# Substitutions in a minibinder against ribosomal protein uL10

The binder covers a largely hydrophobic surface of helices, loops and strand residues on the large ribosomal subunit protein uL10 from Cupriavidus metallidurans.

Target sequence: MPLNIEDKKAVVAEVSAQVAKAQTIVVAEYRGITVGDLTKLRATARTQGVYLRVLKNTLARRAVEGTPFAGLAEQMTGPLIYGISEDAVSSAKVLNDFAKTNDKLVLRAGSYNGNVLDAGAVKALASIPSRDELIAQLLGVMQAPVSGFARLLAAVAAKKAEGAPAEAEAPAA

Starting 65-residue minibinder: SHNEEEMRRLIRLIFRLYERLIPTVIAAVSPDISDRERERLEREAERIASLMSIGIAQLHALQNQ

Here is the predicted structure of the unmutated complex.
């Protein structure tokens, strides 16, 4: 059944809440993606902390209105799927990696903190490890993390989400 | 201990470099910059990535002490 006015308001409110937390929004065209493939994409997005949604473009435009991402609205044409993430690169990585193996999804554009990105820039962003990937790399290098060290990595990983002021830190060597 | 403090310092530095790397890469692929500015930004992105790699190697060395 088509969405009524109240359902549309609820969708816009939900997406707006995600946009308010986001560093990055990525938009991709999709055509004929199977239910099985879309289920895999949604599962990967969930694991990587990416809010993934097929949205009517009019609702997506409303959700970004008045935000730093408003410039993305001019790219919101045709059948699109939206990836929204607090991590700077995760939405780009999830959609780019899927597009590499599935020609029914094609990167269109994105926005990083209000900077509108073309597909090439989204691919460049996708080439940078995510924050969680960097944490995993550091843990792998250290072979066996000690407990106090694990707490420091967790605190660094969470710092951006809290919006806390910079900690007092020792000078770099 | 001294090693723990140095490891904490290195981790904080690596993440500060990481946070600078992202906007530097995005600026380097901007369509509206000169070739000179693009080369400058590419060199800066490479320098940041190199400093991160050095920091990670130092972290590995401290873990083995």
């Amino acid at each position: 059944m088509p969405l009524n006015i109240e359902d549309k308001k609820a969708v816009v409110a939900e997406v707006s809440a995600q946009v308010a937390k986001a560093q990055t929004i990525v938009v991709a065209e999709y055509r004929g993606i199977t239910v099985g493939d879309l289920t895999k994409l949604r599962a990967t997005a969930r694991t990587q902390g990416v809010y993934l949604r097929v949205l009517k473009n009019t609702l997506a435009r409303r959700a970004v209105e008045g935000t730093p991402f408003a410039g993305l609205a001019e790219q919101m044409t045709g059948p699109l799927i939206y990836g929204i993430s607090e991590d700077a690169v995760s939405s780009a990585k999830v959609l780019n990696d899927f597009a590499k193996t599935n020609d029914k999804l094609v990167l269109r554009a994105g926005s990083y903190n209000g900077n509108v990105l073309d597909a090439g820039a989204v691919k460049a962003l996708a080439s940078i490890p995510s924050r969680d990937e960097l944490i995993a790399q550091l843990l792998g290098v250290m072979q066996a993390p000690v407990s106090g060290f694990a707490r420091l990595l967790a605190a660094v990983a969470a710092k951006k989400a809290e919006g806390a002021p910079a900690e007092a830190e020792a000078p770099a060597a | 201990s001294h090693n723990e403090e140095e490891m904490r310092r290195l981790i904080r530095l690596i993440f500060r470099l990481y946070e600078r790397l992202i906007p530097t890469v995005i600026a380097a692929v901007s369509p509206d910059i000169s070739d000179r500015e693009r080369e400058r930004l590419e060199r800066e992105a490479e320098r940041i990535a190199s400093l991160m790699s050095i920091g990670i190697a130092q972290l590995h060395a401290l873990q083995n002490q």

Binder helix 1 runs from target F149, past L134 and I128, to A121 and A124, while helix 2 lies against target L134, L138, V141 and M142. All structures here are computer models, and all effects on binding are predicted by scoring them, not measured. Each design makes substitutions in the incumbent, the best binder so far.

1. I56Y is predicted to destabilize the complex. In helix 2, I56 rests against target L138; tyrosine keeps that contact, adds L134 and V141, and hydrogen-bonds to Q137. However, binder M52 loses target L134 and binder Q63 loses target M142, suggesting that the larger ring makes its contacts at its neighbours' expense. I56 stays.

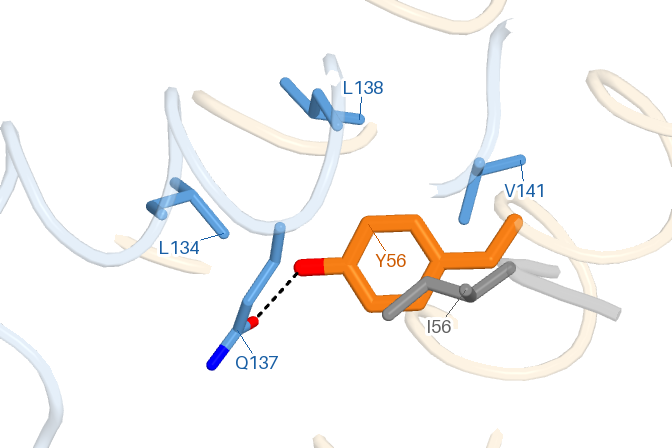
I56Y with target L134, Q137, L138 and V141; the old side chain is gray, the new one orange and the target residues blue. In every panel, a dashed line is a polar contact in that particular model; only those that persist from model to model count as bonds in the text.

2. R9L leaves the modelled interaction about as strong as before. Neither side chain at this helix 1 position holds a steady contact with the target. The pose shifts, bringing binder L13 and L17 against target P171 but separating binder V25 from target A124. The starting design remains the incumbent.

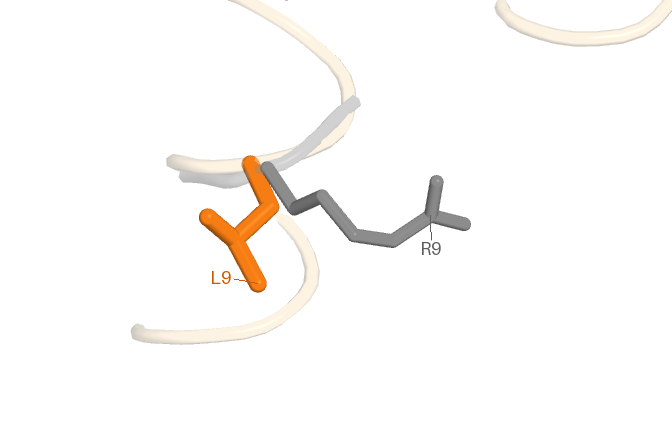
R9L, with the old binder laid onto the new pose and no target residue near enough to draw.

3. P23D/G55A/H60N/Q63L is level with the incumbent by the score. In helix 1, D23 hydrogen-bonds to target Y112, which proline only grazes. In helix 2, A55 makes no steady contact, N60 keeps histidine's contact with target V141, and position 63 moves from target M142 to F149. Individual effects may be small or may cancel, and the set is not kept.

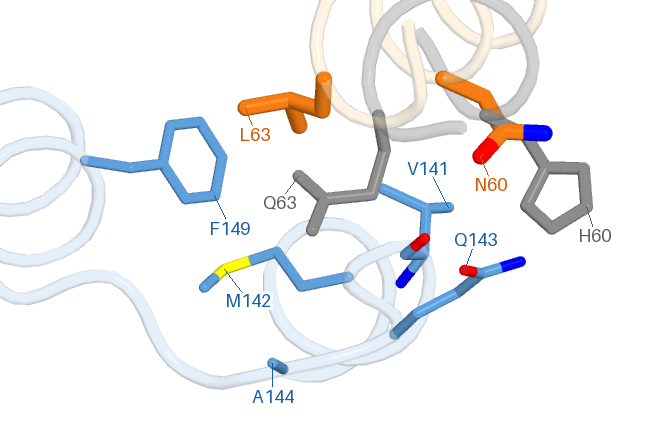
Q63L and H60N with target V141, M142, Q143, A144 and F149.

4. I11M is predicted to be tolerated, without advantage. In helix 1, isoleucine contacts target F149, and the longer, flexible methionine also reaches L138 and L153. Meanwhile binder F15 loses target I135 and L138, so hydrophobic packing seems merely to be redistributed. I11 stays.

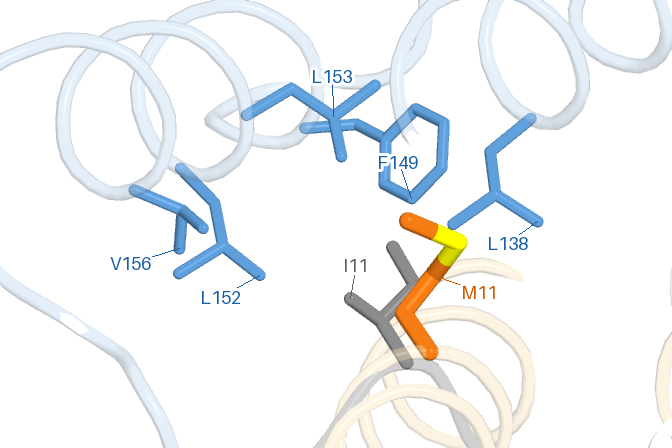
I11M with target L138, F149, L152, L153 and V156.

5. With R9F, predicted binding is essentially unchanged. Unlike arginine, the ring finds a partner, A172 in the target's tail, but the binder shifts and its I22 comes away from target Y112 and I128. Contacts gained at the tail may only offset those lost at the main site. R9 is retained.

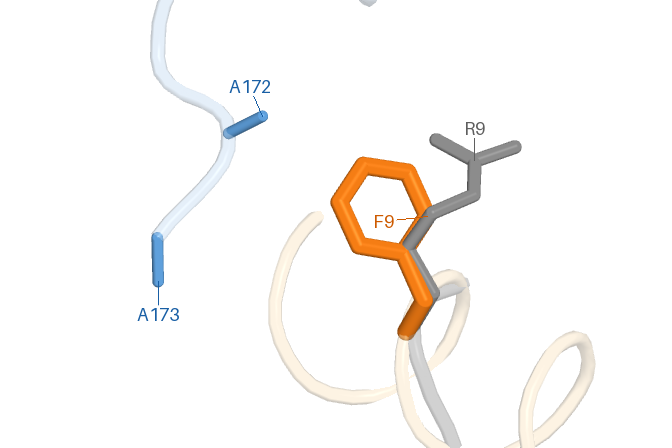
R9F with target A172 and A173, the old binder laid onto the new pose.

6. The F15E design is predicted to bind more weakly. From helix 1, F15 nestles against target R131, L134, I135 and L138. Glutamate holds none of these, the pose shifts, and binder Y18 loses its hydrogen bond to the target R131 backbone. A carboxylate probably suits this mostly nonpolar patch poorly, and F15 stays.

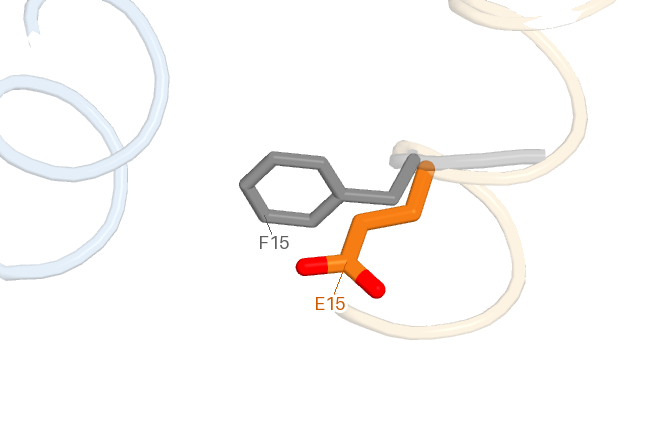
F15E, with the old binder laid onto the new pose and no target residue within drawing range.

7. L21R is predicted to stabilize the complex. Leucine at this helix 1 position only brushes target I128, whereas arginine packs against it. No salt bridge appears, so the benefit plausibly comes from reach: arginine's long aliphatic stem can cover a hydrophobic residue while its charge stays in water. This design becomes the incumbent.

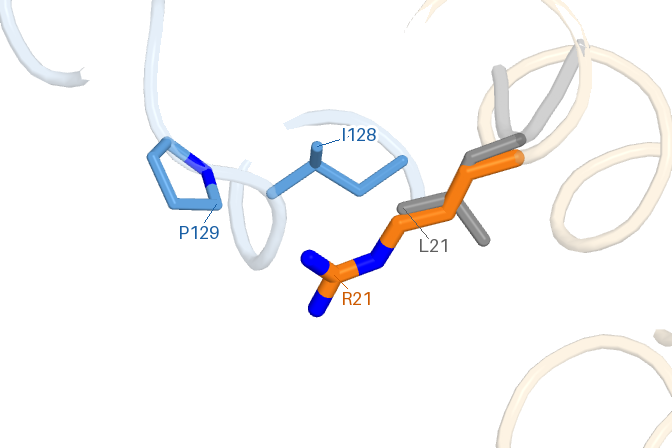
L21R with target I128 and P129.

8. Q63L is probably inferior by the score. Near the end of helix 2, the incumbent's Q63 lies against target M142 and hydrogen-bonds to its backbone. Leucine cannot make that bond and only skims target V141, M142 and F149, while binder M7 also loses M142. A looser hold on this loop may be the cost. Q63 stays.

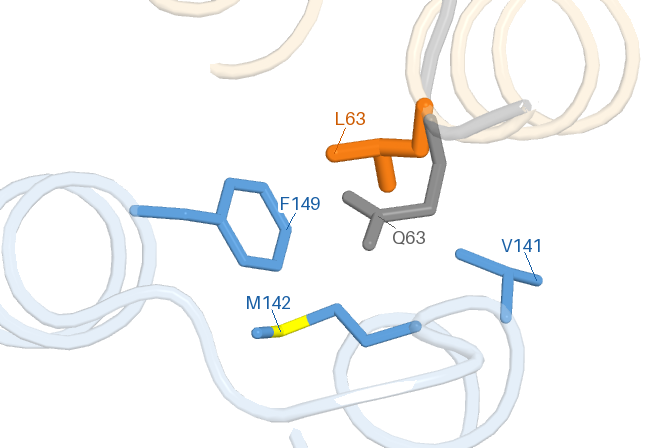
Q63L with target V141, M142 and F149, the old binder laid onto the new pose.

9. I22W is predicted to be severely damaging. In helix 1, I22 fits among target A88, V89, Y112 and I128. Tryptophan keeps all but V89, yet binder F15 loses its packing with target R131, and binder Y18 its packing with target P129. The indole is probably too bulky for this site, and it is rejected.

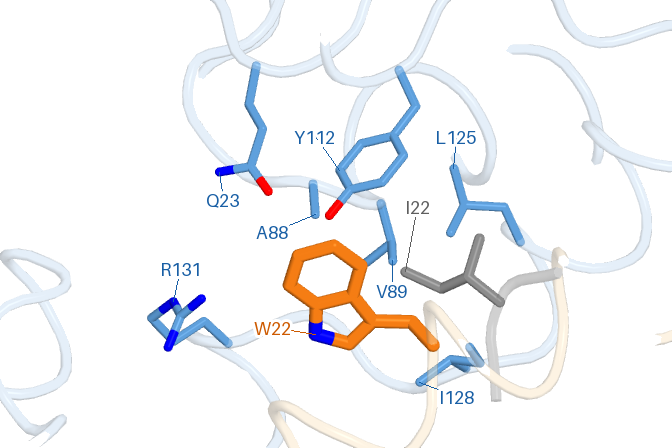
I22W with target Q23, A88, V89, Y112, L125, I128 and R131.

10. With R8E, the modelled interaction gets slightly stronger. Arginine at this helix 1 position has no lasting partner, while glutamate leans on target L152. The charge reversal might also suit nearby target R151, although E8 forms no salt bridge with it. R8E joins L21R in the incumbent.

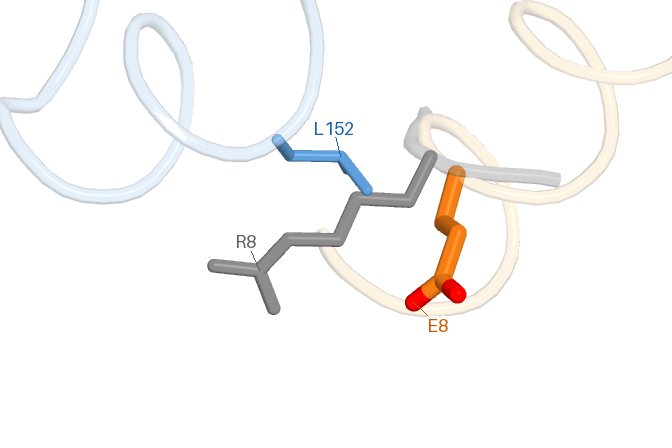
R8E with target L152, the old binder laid onto the new pose.

11. E19W makes no appreciable difference to predicted binding. In helix 1, E19 forms a salt bridge with target R131 and touches K160. Tryptophan instead lies along target K159, K160 and A161 and hydrogen-bonds to the K159 backbone. The salt bridge thus appears replaceable, but the incumbent stands.

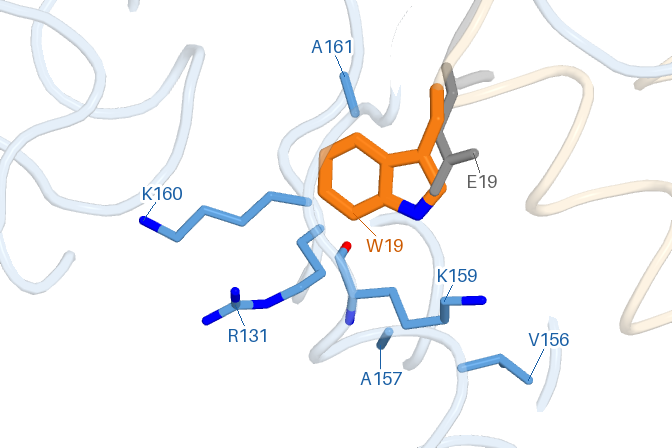
E19W with target R131, V156, A157, K159, K160 and A161.

12. S50A/G55A/L59Y/Q63M, all in helix 2, roughly ties with the incumbent by the score. Position 50 remains out of steady contact, and A55 just grazes target P171. Positions 59 and 63 both leave target M142, with Y59 settling on L138 and M63 making only glancing contacts. The pose shifts, binder I22 loses target V89, and the set is not adopted.

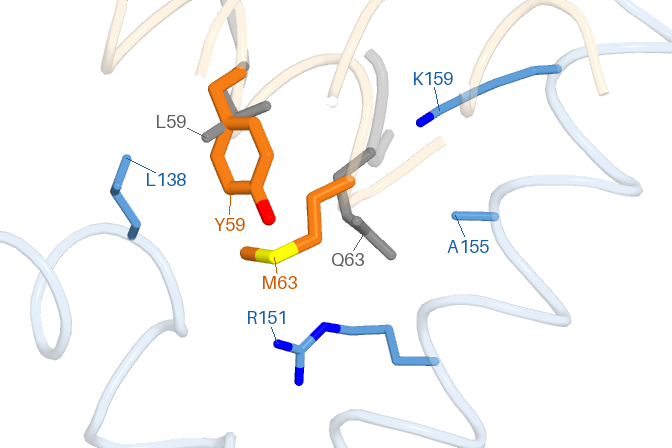
Q63M and L59Y with target L138, R151, A155 and K159, the old binder laid onto the new pose.

13. I11E/E19D/R20E/L62A is predicted to be tolerated but brings no gain. Binder position 11 trades target F149 and L152 for M142, P171 and a salt bridge with R151, which may compensate for the lost packing. D19 preserves the salt bridge to target R131, and positions 20 and 62 have no steady partners before or after. The pose shifts, and the incumbent is unchanged.

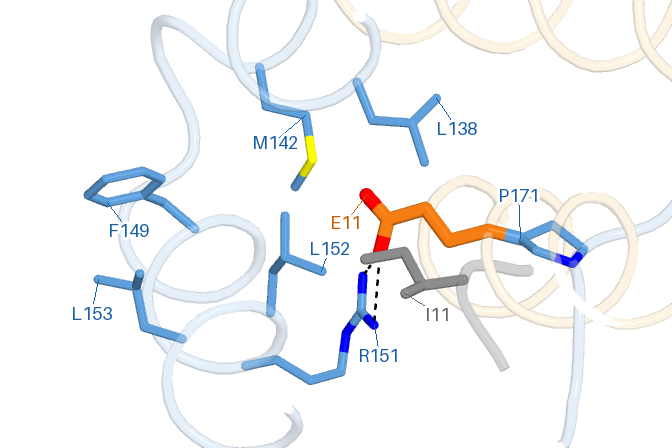
I11E with target L138, M142, F149, R151, L152, L153 and P171.

14. The E19Y/S53A/L59Y/Q63M design is predicted to bind slightly more tightly. Y19 gives up the salt bridge with target R131 but stays against K160. In helix 2, position 53 remains without a steady contact, position 59 moves from target M142 to L138, and M63 covers target M142 and Q143. Broader nonpolar packing may help, though no single substitution can be credited. All four enter the incumbent.

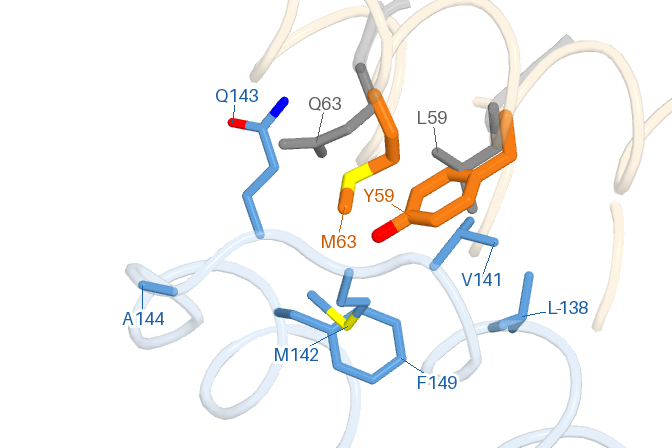
Q63M and L59Y with target L138, V141, M142, Q143, A144 and F149.

15. S50A is far inferior by the score. S50 in helix 2 has no steady contact with the target, yet with alanine the binder can no longer be placed with confidence. The contacts do not explain this, and the same substitution is tolerated in the different setting of design 12. S50 stays.

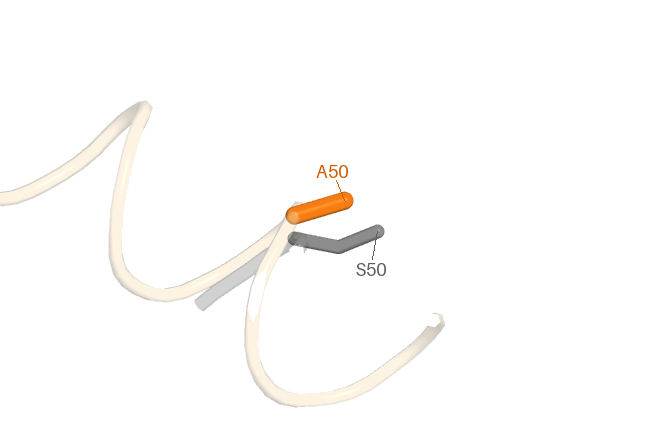
S50A, with the old binder laid onto the new pose and no target residue close enough to show.

16. F15Y is predicted to destabilize the complex greatly. In the incumbent, F15 sits among target L134, L153 and V156; with tyrosine, the model finds no reliable binding arrangement. Burying a hydroxyl among aliphatic side chains is a plausible penalty, consistent with the result for glutamate. F15 is retained.

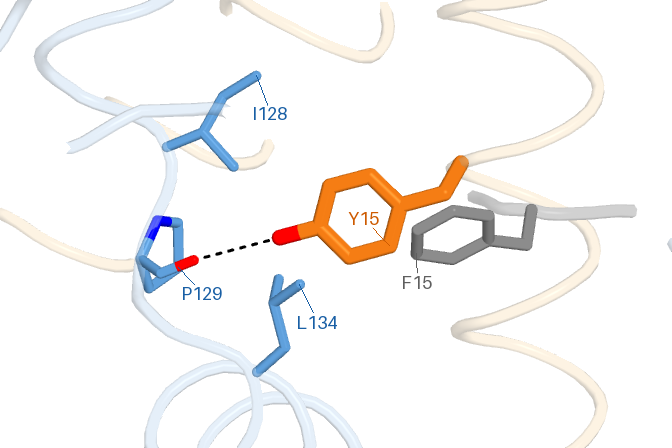
F15Y with target I128, P129 and L134, the old binder laid onto the new pose.

17. With R21V, the modelled interaction gets weaker. Arginine lies against target I128, whereas valine meets target F149 in a shifted pose that also brings binder R38 near the like charge of target K160. Valine, like the original leucine, may be too short to cover I128 well. R21 stays.

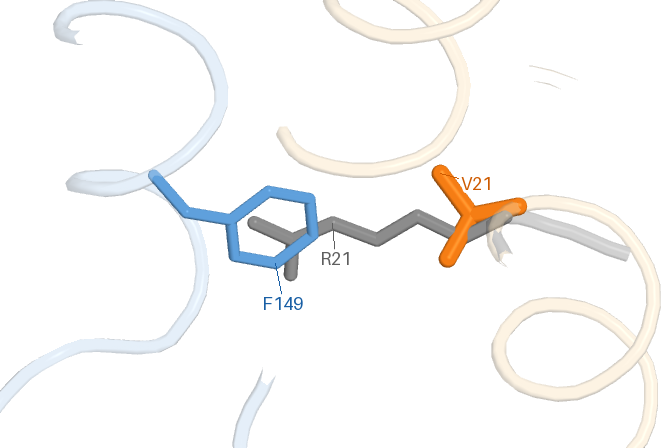
R21V with target F149, the old binder laid onto the new pose.

The best binder overall is design 14, which carries R8E/E19Y/L21R/S53A/L59Y/Q63M. It is far superior to the start by the score, and its interface is predicted with confidence.

Final sequence: SHNEEEMERLIRLIFRLYYRRIPTVIAAVSPDISDRERERLEREAERIASLMAIGIAQYHALMNQ

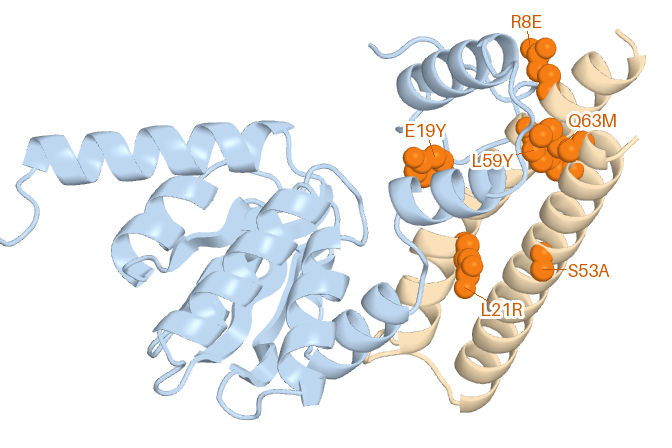
The final complex, with the target pale blue, the binder pale orange and the side chains that differ from the start as orange spheres.

Against this target, the predictions favor a mostly hydrophobic face on helix 1. Binder F15 supplies a nonpolar ring for target L134, L153 and V156, and binder I22 a compact aliphatic group for target A88, V89, Y112 and I128. A long side chain at position 21, here arginine, also reaches target I128 and gives the clearest single predicted gain. Binder Y18 hydrogen-bonds to the backbone of target P129 and R131, while binder V25, I26 and V29 extend the nonpolar face, though these four are untested by substitution.

On helix 2, the predictions favor isoleucine over tyrosine at position 56, against target L138, and accommodate Y59 and M63 over target L138, M142 and Q143. Glutamate is slightly preferred at binder position 8, and positions 9, 11 and 19 accept varied chemistry. The changes to avoid in the binder are polar groups at 15, a short side chain at 21, large rings at 22 or 56, probably leucine alone at 63 and, in the final sequence, alanine at 50.